The target is a SpoVG family protein from an unclassified Eubacterium.

Target sequence: MNISCEPRNIRILSSNGNRLATASITIDGAFVVRNLSLMNGSKGMFVNMPQQKGVDDKGNTKYYDIAFPLTAELRTAISEAVIGAYKERLKELQTNAAHDDTHSEANTSAEDYEEDDVNERF

Starting antibody Fv, numbered sequentially along each chain: VH: QVQLQQSGAELVRAGSSVKMSCKASGYDFGYTFMNWVKQRPGQGLEWIGYILPEIGFTSYNEKFKGKTTLTVDRSSSTAYMQLRSLTSEDAAVYFCARSSGGYSSFSYFYMSSWGQGTTLTVSS VL: DIQMTQTTSSLSASLGDRVTISCRASQDVHNFLNWYQQKPDGTVKLLIYYADSLESGVPSRFSGSGSGTDYSLTISNLEHEDIATYFCQQAFGNTQTFGGGTKLEIK

Backbone model:
Amino acid sequence: MNISCEPRNIRILSSNGNRLATASITIDGAFVVRNLSLMNGSKGMFVNMPQQKGVDDKGNTKYYDIAFPLTAELRTAISEAVIGAYKERLKELQTNAAHDDTHSEANTSAEDYEEDDVNERF
Amino acid sequence: QVQLQQSGAELVRAGSSVKMSCKASGYDFGYTFMNWVKQRPGQGLEWIGYILPEIGFTSYNEKFKGKTTLTVDRSSSTAYMQLRSLTSEDAAVYFCARSSGGYSSFSYFYMSSWGQGTTLTVSS
Amino acid sequence: DIQMTQTTSSLSASLGDRVTISCRASQDVHNFLNWYQQKPDGTVKLLIYYADSLESGVPSRFSGSGSGTDYSLTISNLEHEDIATYFCQQAFGNTQTFGGGTKLEIK
Repeated sequence: MNISCEPRNIRILSSNGNRLATASITIDGAFVVRNLSLMNGSKGMFVNMPQQKGVDDKGNTKYYDIAFPLTAELRTAISEAVIGAYKERLKELQTNAAHDDTHSEANTSAEDYEEDDVNERF
Repeated sequence: QVQLQQSGAELVRAGSSVKMSCKASGYDFGYTFMNWVKQRPGQGLEWIGYILPEIGFTSYNEKFKGKTTLTVDRSSSTAYMQLRSLTSEDAAVYFCARSSGGYSSFSYFYMSSWGQGTTLTVSS
Repeated sequence: DIQMTQTTSSLSASLGDRVTISCRASQDVHNFLNWYQQKPDGTVKLLIYYADSLESGVPSRFSGSGSGTDYSLTISNLEHEDIATYFCQQAFGNTQTFGGGTKLEIK
């Protein structure tokens, strides 16, 4: 099973503490999964699957994975692809900043990622 | 609180079949993996397989393919394991154990709650 | 299948001791390595998941370490309730496998 993620599929978040970026992956060149999250944890970076907000039987908010790997090997492959693309994306942004004569620090559109809660259905 | 209540001890003749149950409560039965684990007397633990109740997806240890069938009844939050063509090697304690946790990254890959075990004895 | 080896089948220690139980995998399991405790009455509970994460409700005297193929469970300040058999288990491969277990006795 072939997992791919490119630097252009990474959207870096500028204002979120533990959430570094969002990502999209392609499986076997044939299936796209969007809204994976790259997280900064105490043991280093890790990748969360896309989630949907819902409620449990007691009315508490709960987040559910809507796409997820059934094996740890596949989860590892997904994580490595996303983390690799993220590192390449950072290098691209550093190179672009180095070519900017004004030394301006521009964050690209980190906030266009957020999902609207009113679209949630359970 | 998560509880996995397994069916009682079984004494079954060699060559026949047995179906044991694991009734779950205290969590969302549909979205977590239910594993089954074998332990022969005085021996270690051996993974049989799991089922994801939401979609009925199963994965088996190759050693147990053909021996074992895993099913669920979501309306009663109960998982079942059937063993066929029983031999003395099937005499063991069988555990159900769910793979679930709060943190999604890793929650599918460890058995956070275990049933009390069902003892199977096989008579000649 | 990924084979899990616990070379020490039985271990004897004194109250208050620190013990380390080793587990070796036949290939890299990418920290998908868990530790379980089986009490003498047969009950099983999770202690450590993902190599070194402590399960909720487990005393902090339990800790996990390691990476790649080599992993360890450490129990500090041994107590009587720690009399049990300890199993490592890998969940990286399609077939999950357990180590042979290490029986801990308190002398």

All structures and effects on binding described here are computed rather than measured.

The first round makes heavy-chain Y50->G and F57->R in CDR-H2, and the variant is predicted to bind far worse than the starting design, which remains the reference. Y50 originally hydrogen-bonds to the backbone of target L70, while F57 packs against the same leucine. The variant cannot be placed reliably, but removing both rings plausibly leaves this hydrophobic loop residue poorly covered.

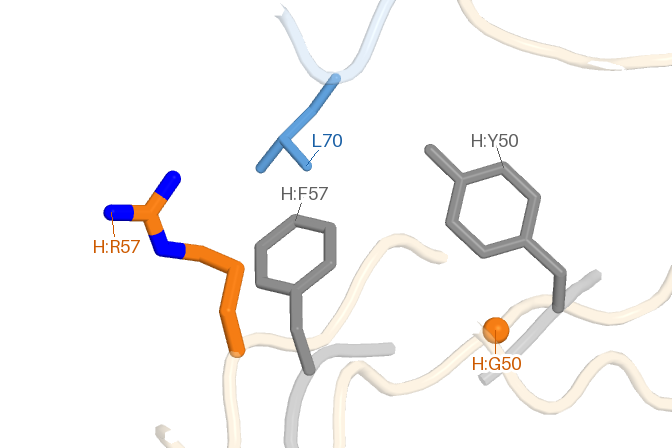
Heavy-chain Y50->G and F57->R beside target L70, with old side chains gray, new ones orange and target residues blue. Throughout, dashed lines are the polar contacts of just the one model drawn; the text goes by what most predictions agree on, which may be fewer bonds.

Heavy-chain F33->V in CDR-H1, combined with Y50->F, is predicted to be neutral, and neither is kept. Valine loses the packing of F33 on target L70, and F50, with no hydroxyl for the backbone hydrogen bond, only grazes that residue. Added packing from CDR-H3 on target N48, K62 and R75 may compensate.

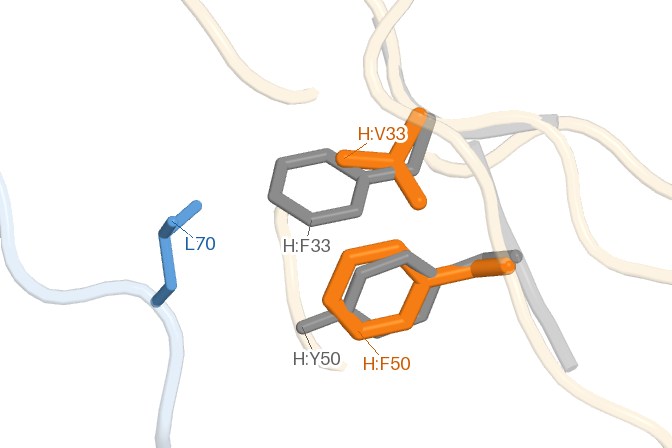
Heavy-chain F33->V and Y50->F near target L70.

Heavy-chain Y31->T in CDR-H1 and F109->Y in CDR-H3 are together predicted to be tolerated, leaving the reference unchanged. Threonine gives up the packing on target Y64. Y109 retains the contacts with target T71 and A72, packs on R75, and hydrogen-bonds to both R75 and the backbone of P69. A loss and a gain may be cancelling.

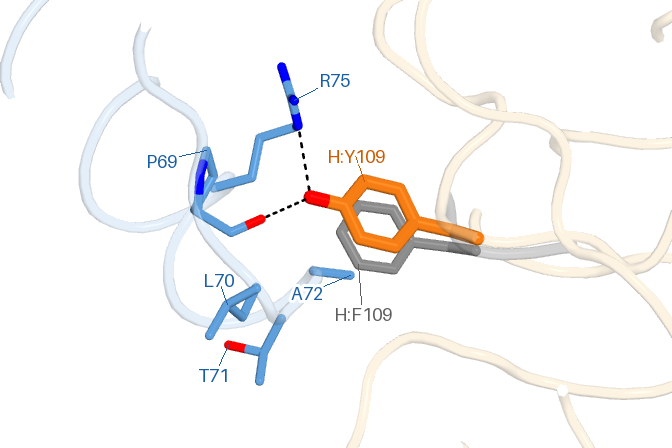
Heavy-chain F109->Y among target P69, L70, T71, A72 and R75.

The next round joins heavy-chain S105->E and Y108->Q in CDR-H3 with light-chain D52->Q in CDR-L2. The variant is predicted to bind about as well and is set aside. E105 keeps a backbone hydrogen bond to target R75 but loses the serine's contacts with F46 and N48. Q108 trades the tyrosine's hydrogen bond to target D65 and packing on F68 for a bond to the P69 backbone, while uncharged Q52 forfeits the salt bridge to target K43. The pose shifts, and the contacts do not explain why so many losses cost so little.

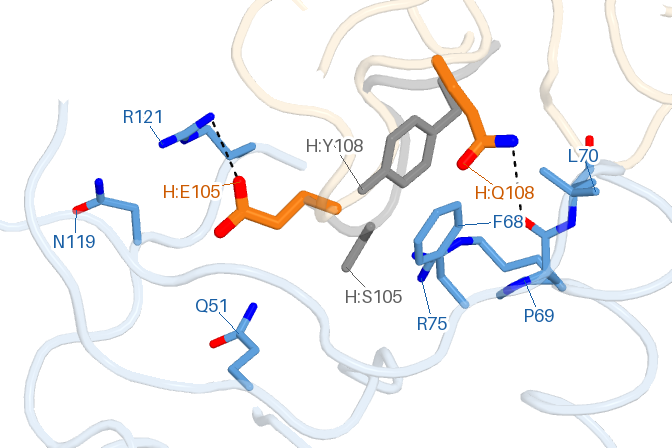
Heavy-chain S105->E and Y108->Q with target residues including F68, P69 and R75.

With heavy-chain F57->Y and S105->A, the Fv is predicted to bind neither better nor worse, so the reference stands. Y57 packs on target L70 as phenylalanine does. A105 loses the contacts with target F46 and N48 but preserves the backbone bond to R75, suggesting that the serine hydroxyl is dispensable.

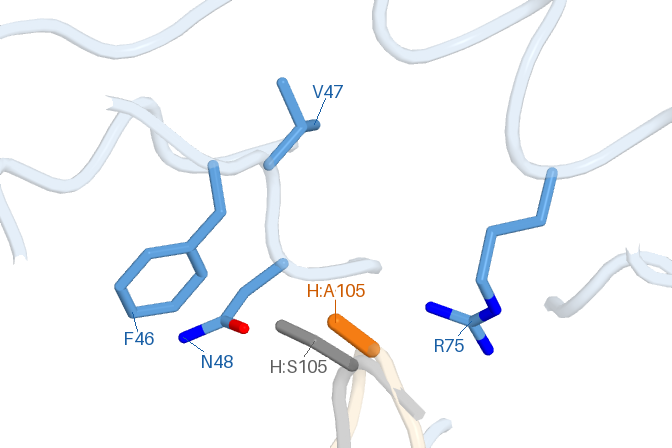
Heavy-chain S105->A near target F46, V47, N48 and R75.

Light-chain F32->L in CDR-L1 and S53->L in CDR-L2 are predicted to be deleterious as a pair and are dropped. In the reference, F32 packs on A72 in a target helix and S53 hydrogen-bonds to target K43. Leucine offers neither a flat ring nor a hydroxyl, so either mutation could be responsible, and the variant yields no dependable pose to settle the question.

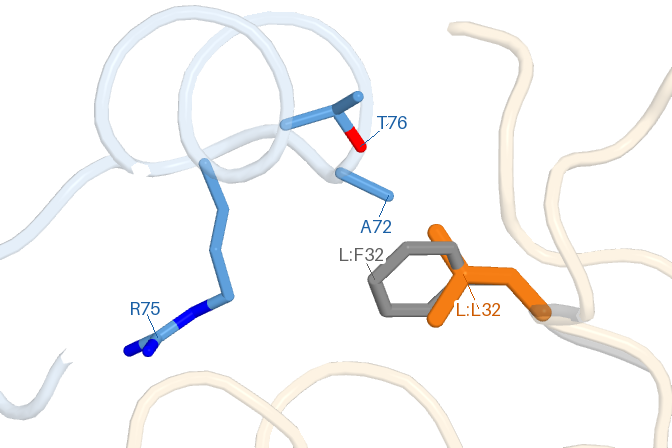
Light-chain F32->L, laid onto the reference pose, beside target A72, R75 and T76.

Heavy-chain F57->S, made alone, is predicted to bind more weakly and is discarded. The model is unsure where this variant sits, but a small polar side chain is unlikely to replace the ring that packs on target L70. This round shows that position 57 matters in its own right.

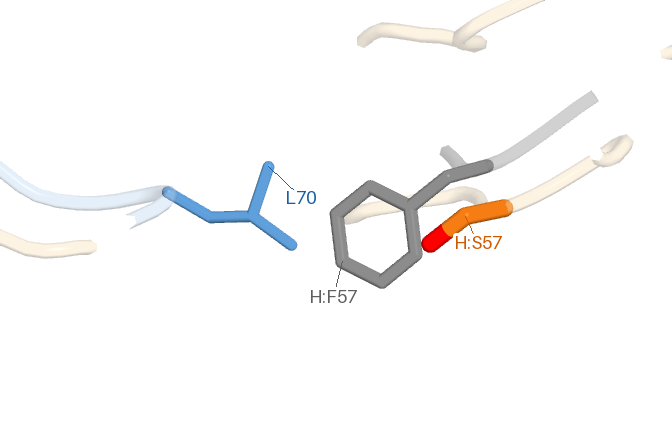
Heavy-chain F57->S beside target L70.

Combining heavy-chain Y103->R in CDR-H3 with light-chain A91->L in CDR-L3 is predicted to be severely damaging, and the reference is retained. The original residues only brush the target, Y103 at N48 and A91 at A72. New charge or added bulk may be hard to accommodate, but without a trustworthy pose the cause stays open.

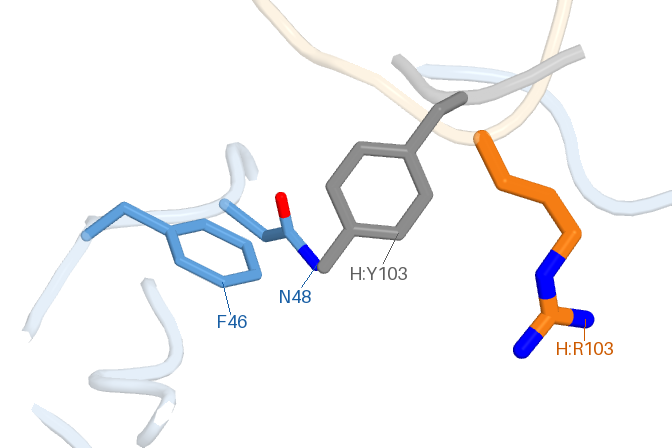
Heavy-chain Y103->R, laid onto the reference pose, near target F46 and N48.

A variant carrying heavy-chain Y103->M and light-chain F32->L is predicted to bind worse and goes no further. M103 makes a backbone hydrogen bond to target Q51, but heavy-chain S105 loses its bond to N48. L32 hardly reaches target A72 and T76, and light-chain F92 moves off A72 and E73 onto T76. Both variants containing L32 have fared poorly, which hints that the helix favors a ring here, although neither isolates the mutation.

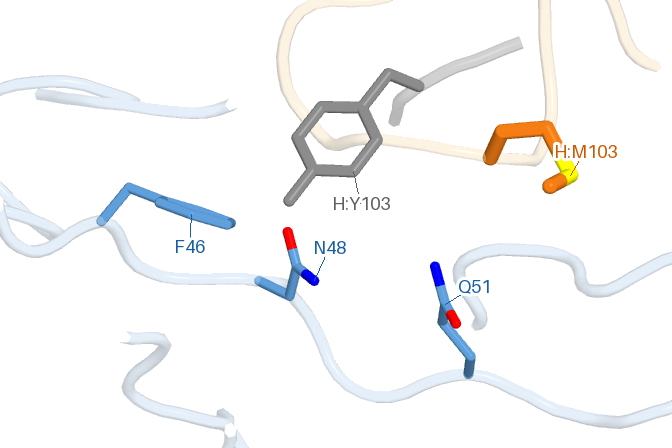
Heavy-chain Y103->M near target F46, N48 and Q51.

Heavy-chain Y31->I and S105->P, together with light-chain N94->H in CDR-L3, are predicted to bind more tightly, and this variant becomes the reference. I31 maintains the packing on target Y64. P105 gives up the hydrogen bond to target N48 but packs on F46, R75 and F122 while keeping the backbone bond to R75. Its nonpolar ring suits these aromatic neighbors and may stiffen the loop. H94 has no stable contact, whereas the asparagine lightly touches target T71 and E73. Proline is the most visible change, but the credit belongs to the set.

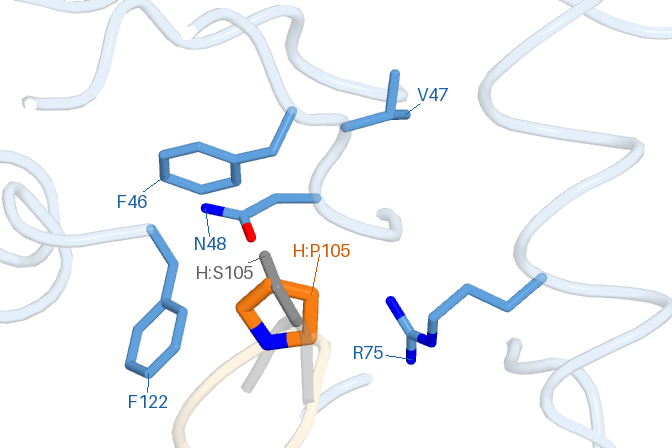
Heavy-chain S105->P among target F46, V47, N48, R75 and F122.

On this background, heavy-chain S104->W in CDR-H3 is predicted to bind far more weakly and is rejected. The serine has no lasting target contact, and the variant has no reliable pose. Tryptophan may crowd the site or distort the loop beside P105, so a residue without contacts is not necessarily free to grow.

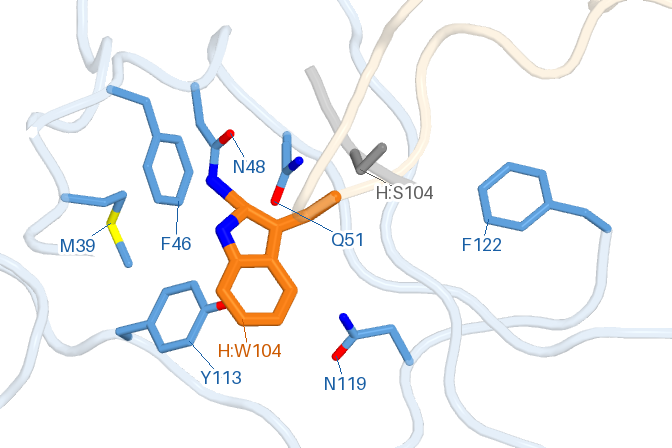
Heavy-chain S104->W with target residues including M39, F46, N48 and F122.

Heavy-chain F109->Y, now on its own, is predicted to be beneficial and enters the reference. The ring still packs on target T71, A72 and R75, and hydrogen bonds form to R75 and the P69 backbone. The added hydroxyl apparently finds polar partners without sacrificing packing. Its earlier neutral showing may reflect the accompanying Y31->T or the different background.

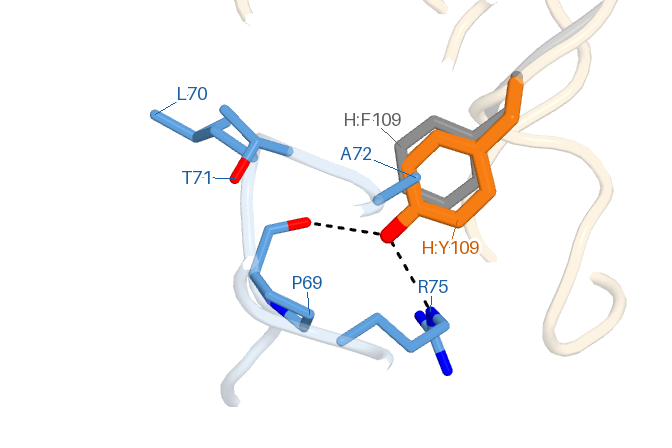
Heavy-chain F109->Y with target P69, L70, T71, A72 and R75.

Heavy-chain F57->M is predicted to bind worse, so phenylalanine stays. Methionine still packs on target L70, and the contacts alone do not account for the decline. With tyrosine tolerated and serine unfavorable, the likely preference is for a broad, rigid aromatic face, which a flexible hydrophobic chain cannot supply.

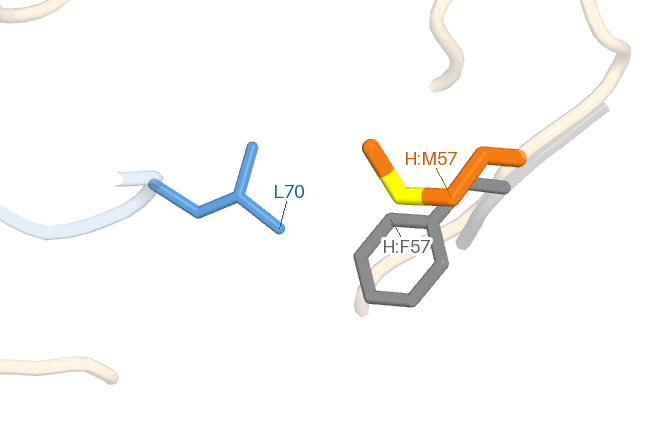
Heavy-chain F57->M against target L70.

The pairing of heavy-chain Y27->F in CDR-H1 and G102->L in CDR-H3 is predicted to be advantageous, and both are carried forward. Position 27 makes no persistent target contact with either ring. G102 merely skims target Y63, Y64 and D65, whereas leucine packs on Y64 in a target strand. This hydrophobic contact may outweigh the loss of packing between heavy-chain P105 and target F122, though an indirect contribution from F27 cannot be excluded.

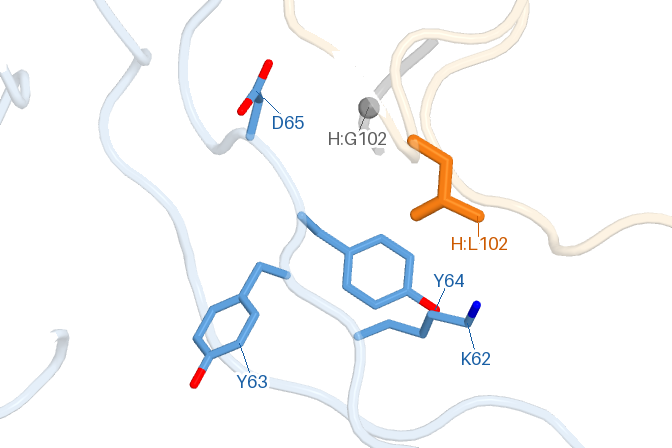
Heavy-chain G102->L beside target K62, Y63, Y64 and D65.

Light-chain F32->W and F92->Y, in CDR-L1 and CDR-L3, are predicted to bind better together and give a new reference. W32 keeps the packing on target A72, extends it to R75 and hydrogen-bonds to T76, as an indole NH can and a phenyl ring cannot. Y92 retains the packing on target A72 and E73 and the backbone-to-backbone bond with E73, and also reaches T76. Fuller coverage of the helix probably explains the gain, although heavy-chain contacts also adjust, with I31 gaining target D65 and F33 leaving F68.

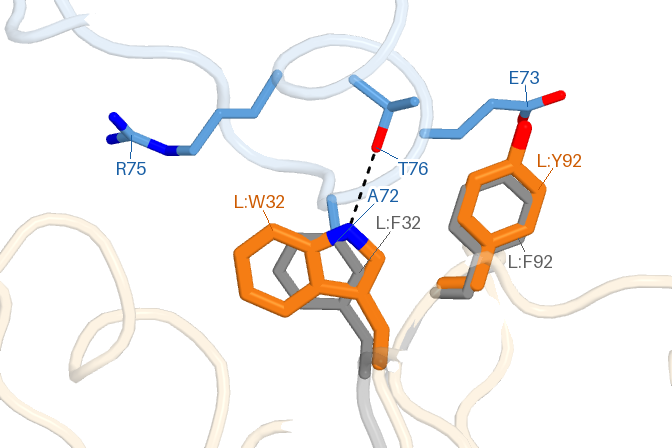
Light-chain F32->W and F92->Y against target A72, E73, R75 and T76.

Three CDR-H3 mutations, heavy-chain G101->K, Y103->G and F106->Y, are predicted to be neutral overall and are not adopted. K101 packs on target F68 where glycine has no steady contact, and G103 gives up only a glancing touch on target R121. Y106 loses the phenylalanine's packing on target F122 and just brushes F46. Heavy-chain I31 moves from target D65 and F68 to Y64, and light-chain Y92 leaves T76, so gains and losses seem to balance.

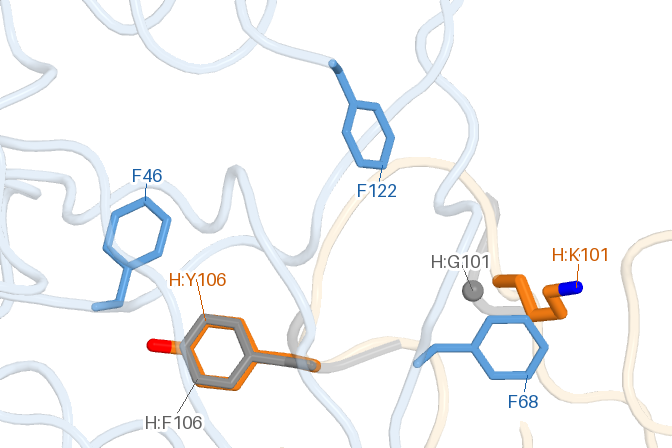
Heavy-chain G101->K and F106->Y with target F46, F68 and F122.

Heavy-chain S99->R, Y103->G and Y108->W, all in CDR-H3, are predicted to be tolerated without improving on the reference. R99, replacing a serine with no regular contact, only grazes target L70. W108 packs on target D65 and F68 but lacks the tyrosine's hydrogen bond to D65 and packing on R75. Heavy-chain P105 loses its backbone bond to target R75, while F106 gains packing on F46. Glycine is again accepted at 103, so the earlier setbacks with arginine and methionine probably do not reflect a need for tyrosine.

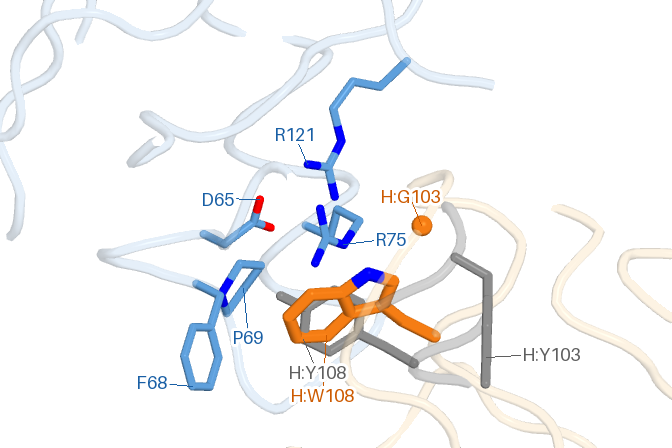
Heavy-chain Y108->W and Y103->G with target D65, F68, P69, R75 and R121.

The best design is therefore the reference established in round 15, which has a confidently modelled interface and is predicted to bind far better than the start. It carries heavy-chain Y27->F, Y31->I, G102->L, S105->P and F109->Y, and light-chain F32->W, F92->Y and N94->H.

Final sequence: VH: QVQLQQSGAELVRAGSSVKMSCKASGFDFGITFMNWVKQRPGQGLEWIGYILPEIGFTSYNEKFKGKTTLTVDRSSSTAYMQLRSLTSEDAAVYFCARSSGLYSPFSYYYMSSWGQGTTLTVSS VL: DIQMTQTTSSLSASLGDRVTISCRASQDVHNWLNWYQQKPDGTVKLLIYYADSLESGVPSRFSGSGSGTDYSLTISNLEHEDIATYFCQQAYGHTQTFGGGTKLEIK

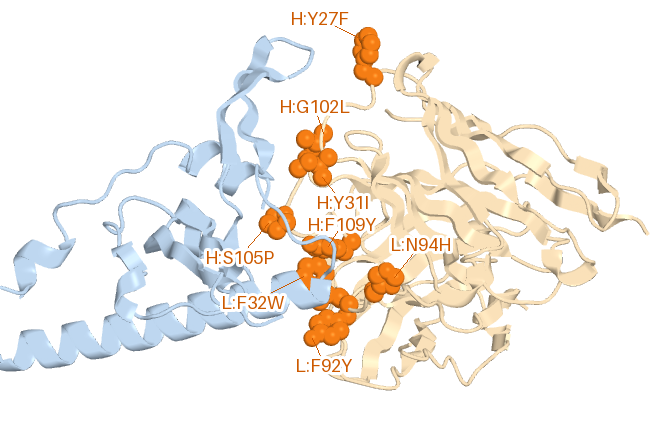
The final complex, with the target pale blue, the binder pale orange and the side chains that differ from the start as orange spheres.

Against this target, the predictions favor aromatic coverage of the loop and helix running from F68 to T76. Target L70 is best met by phenylalanine or tyrosine at heavy-chain 57, with F33 alongside. The helix suits rings that can also form hydrogen bonds: tyrosine at heavy-chain 109, the one gain traced to a single mutation, and tryptophan at light-chain 32 paired with tyrosine at 92. Nonpolar side chains fit the target's exposed aromatics, with heavy-chain I31 on F68, L102 on Y64, P105 on F46 and F106 on F122. Heavy-chain Y108 bonds to target D65, and light-chain D52 and S53 engage target K43, although variants that change Y108 or D52 can hold their ground.

The predictions disfavor nonaromatic residues at heavy-chain 57 and tryptophan at heavy-chain 104. Leucine at light-chain 32, 53 or 91, glycine at heavy-chain 50, and arginine or methionine at heavy-chain 103 also warrant caution, though each appears only alongside another mutation.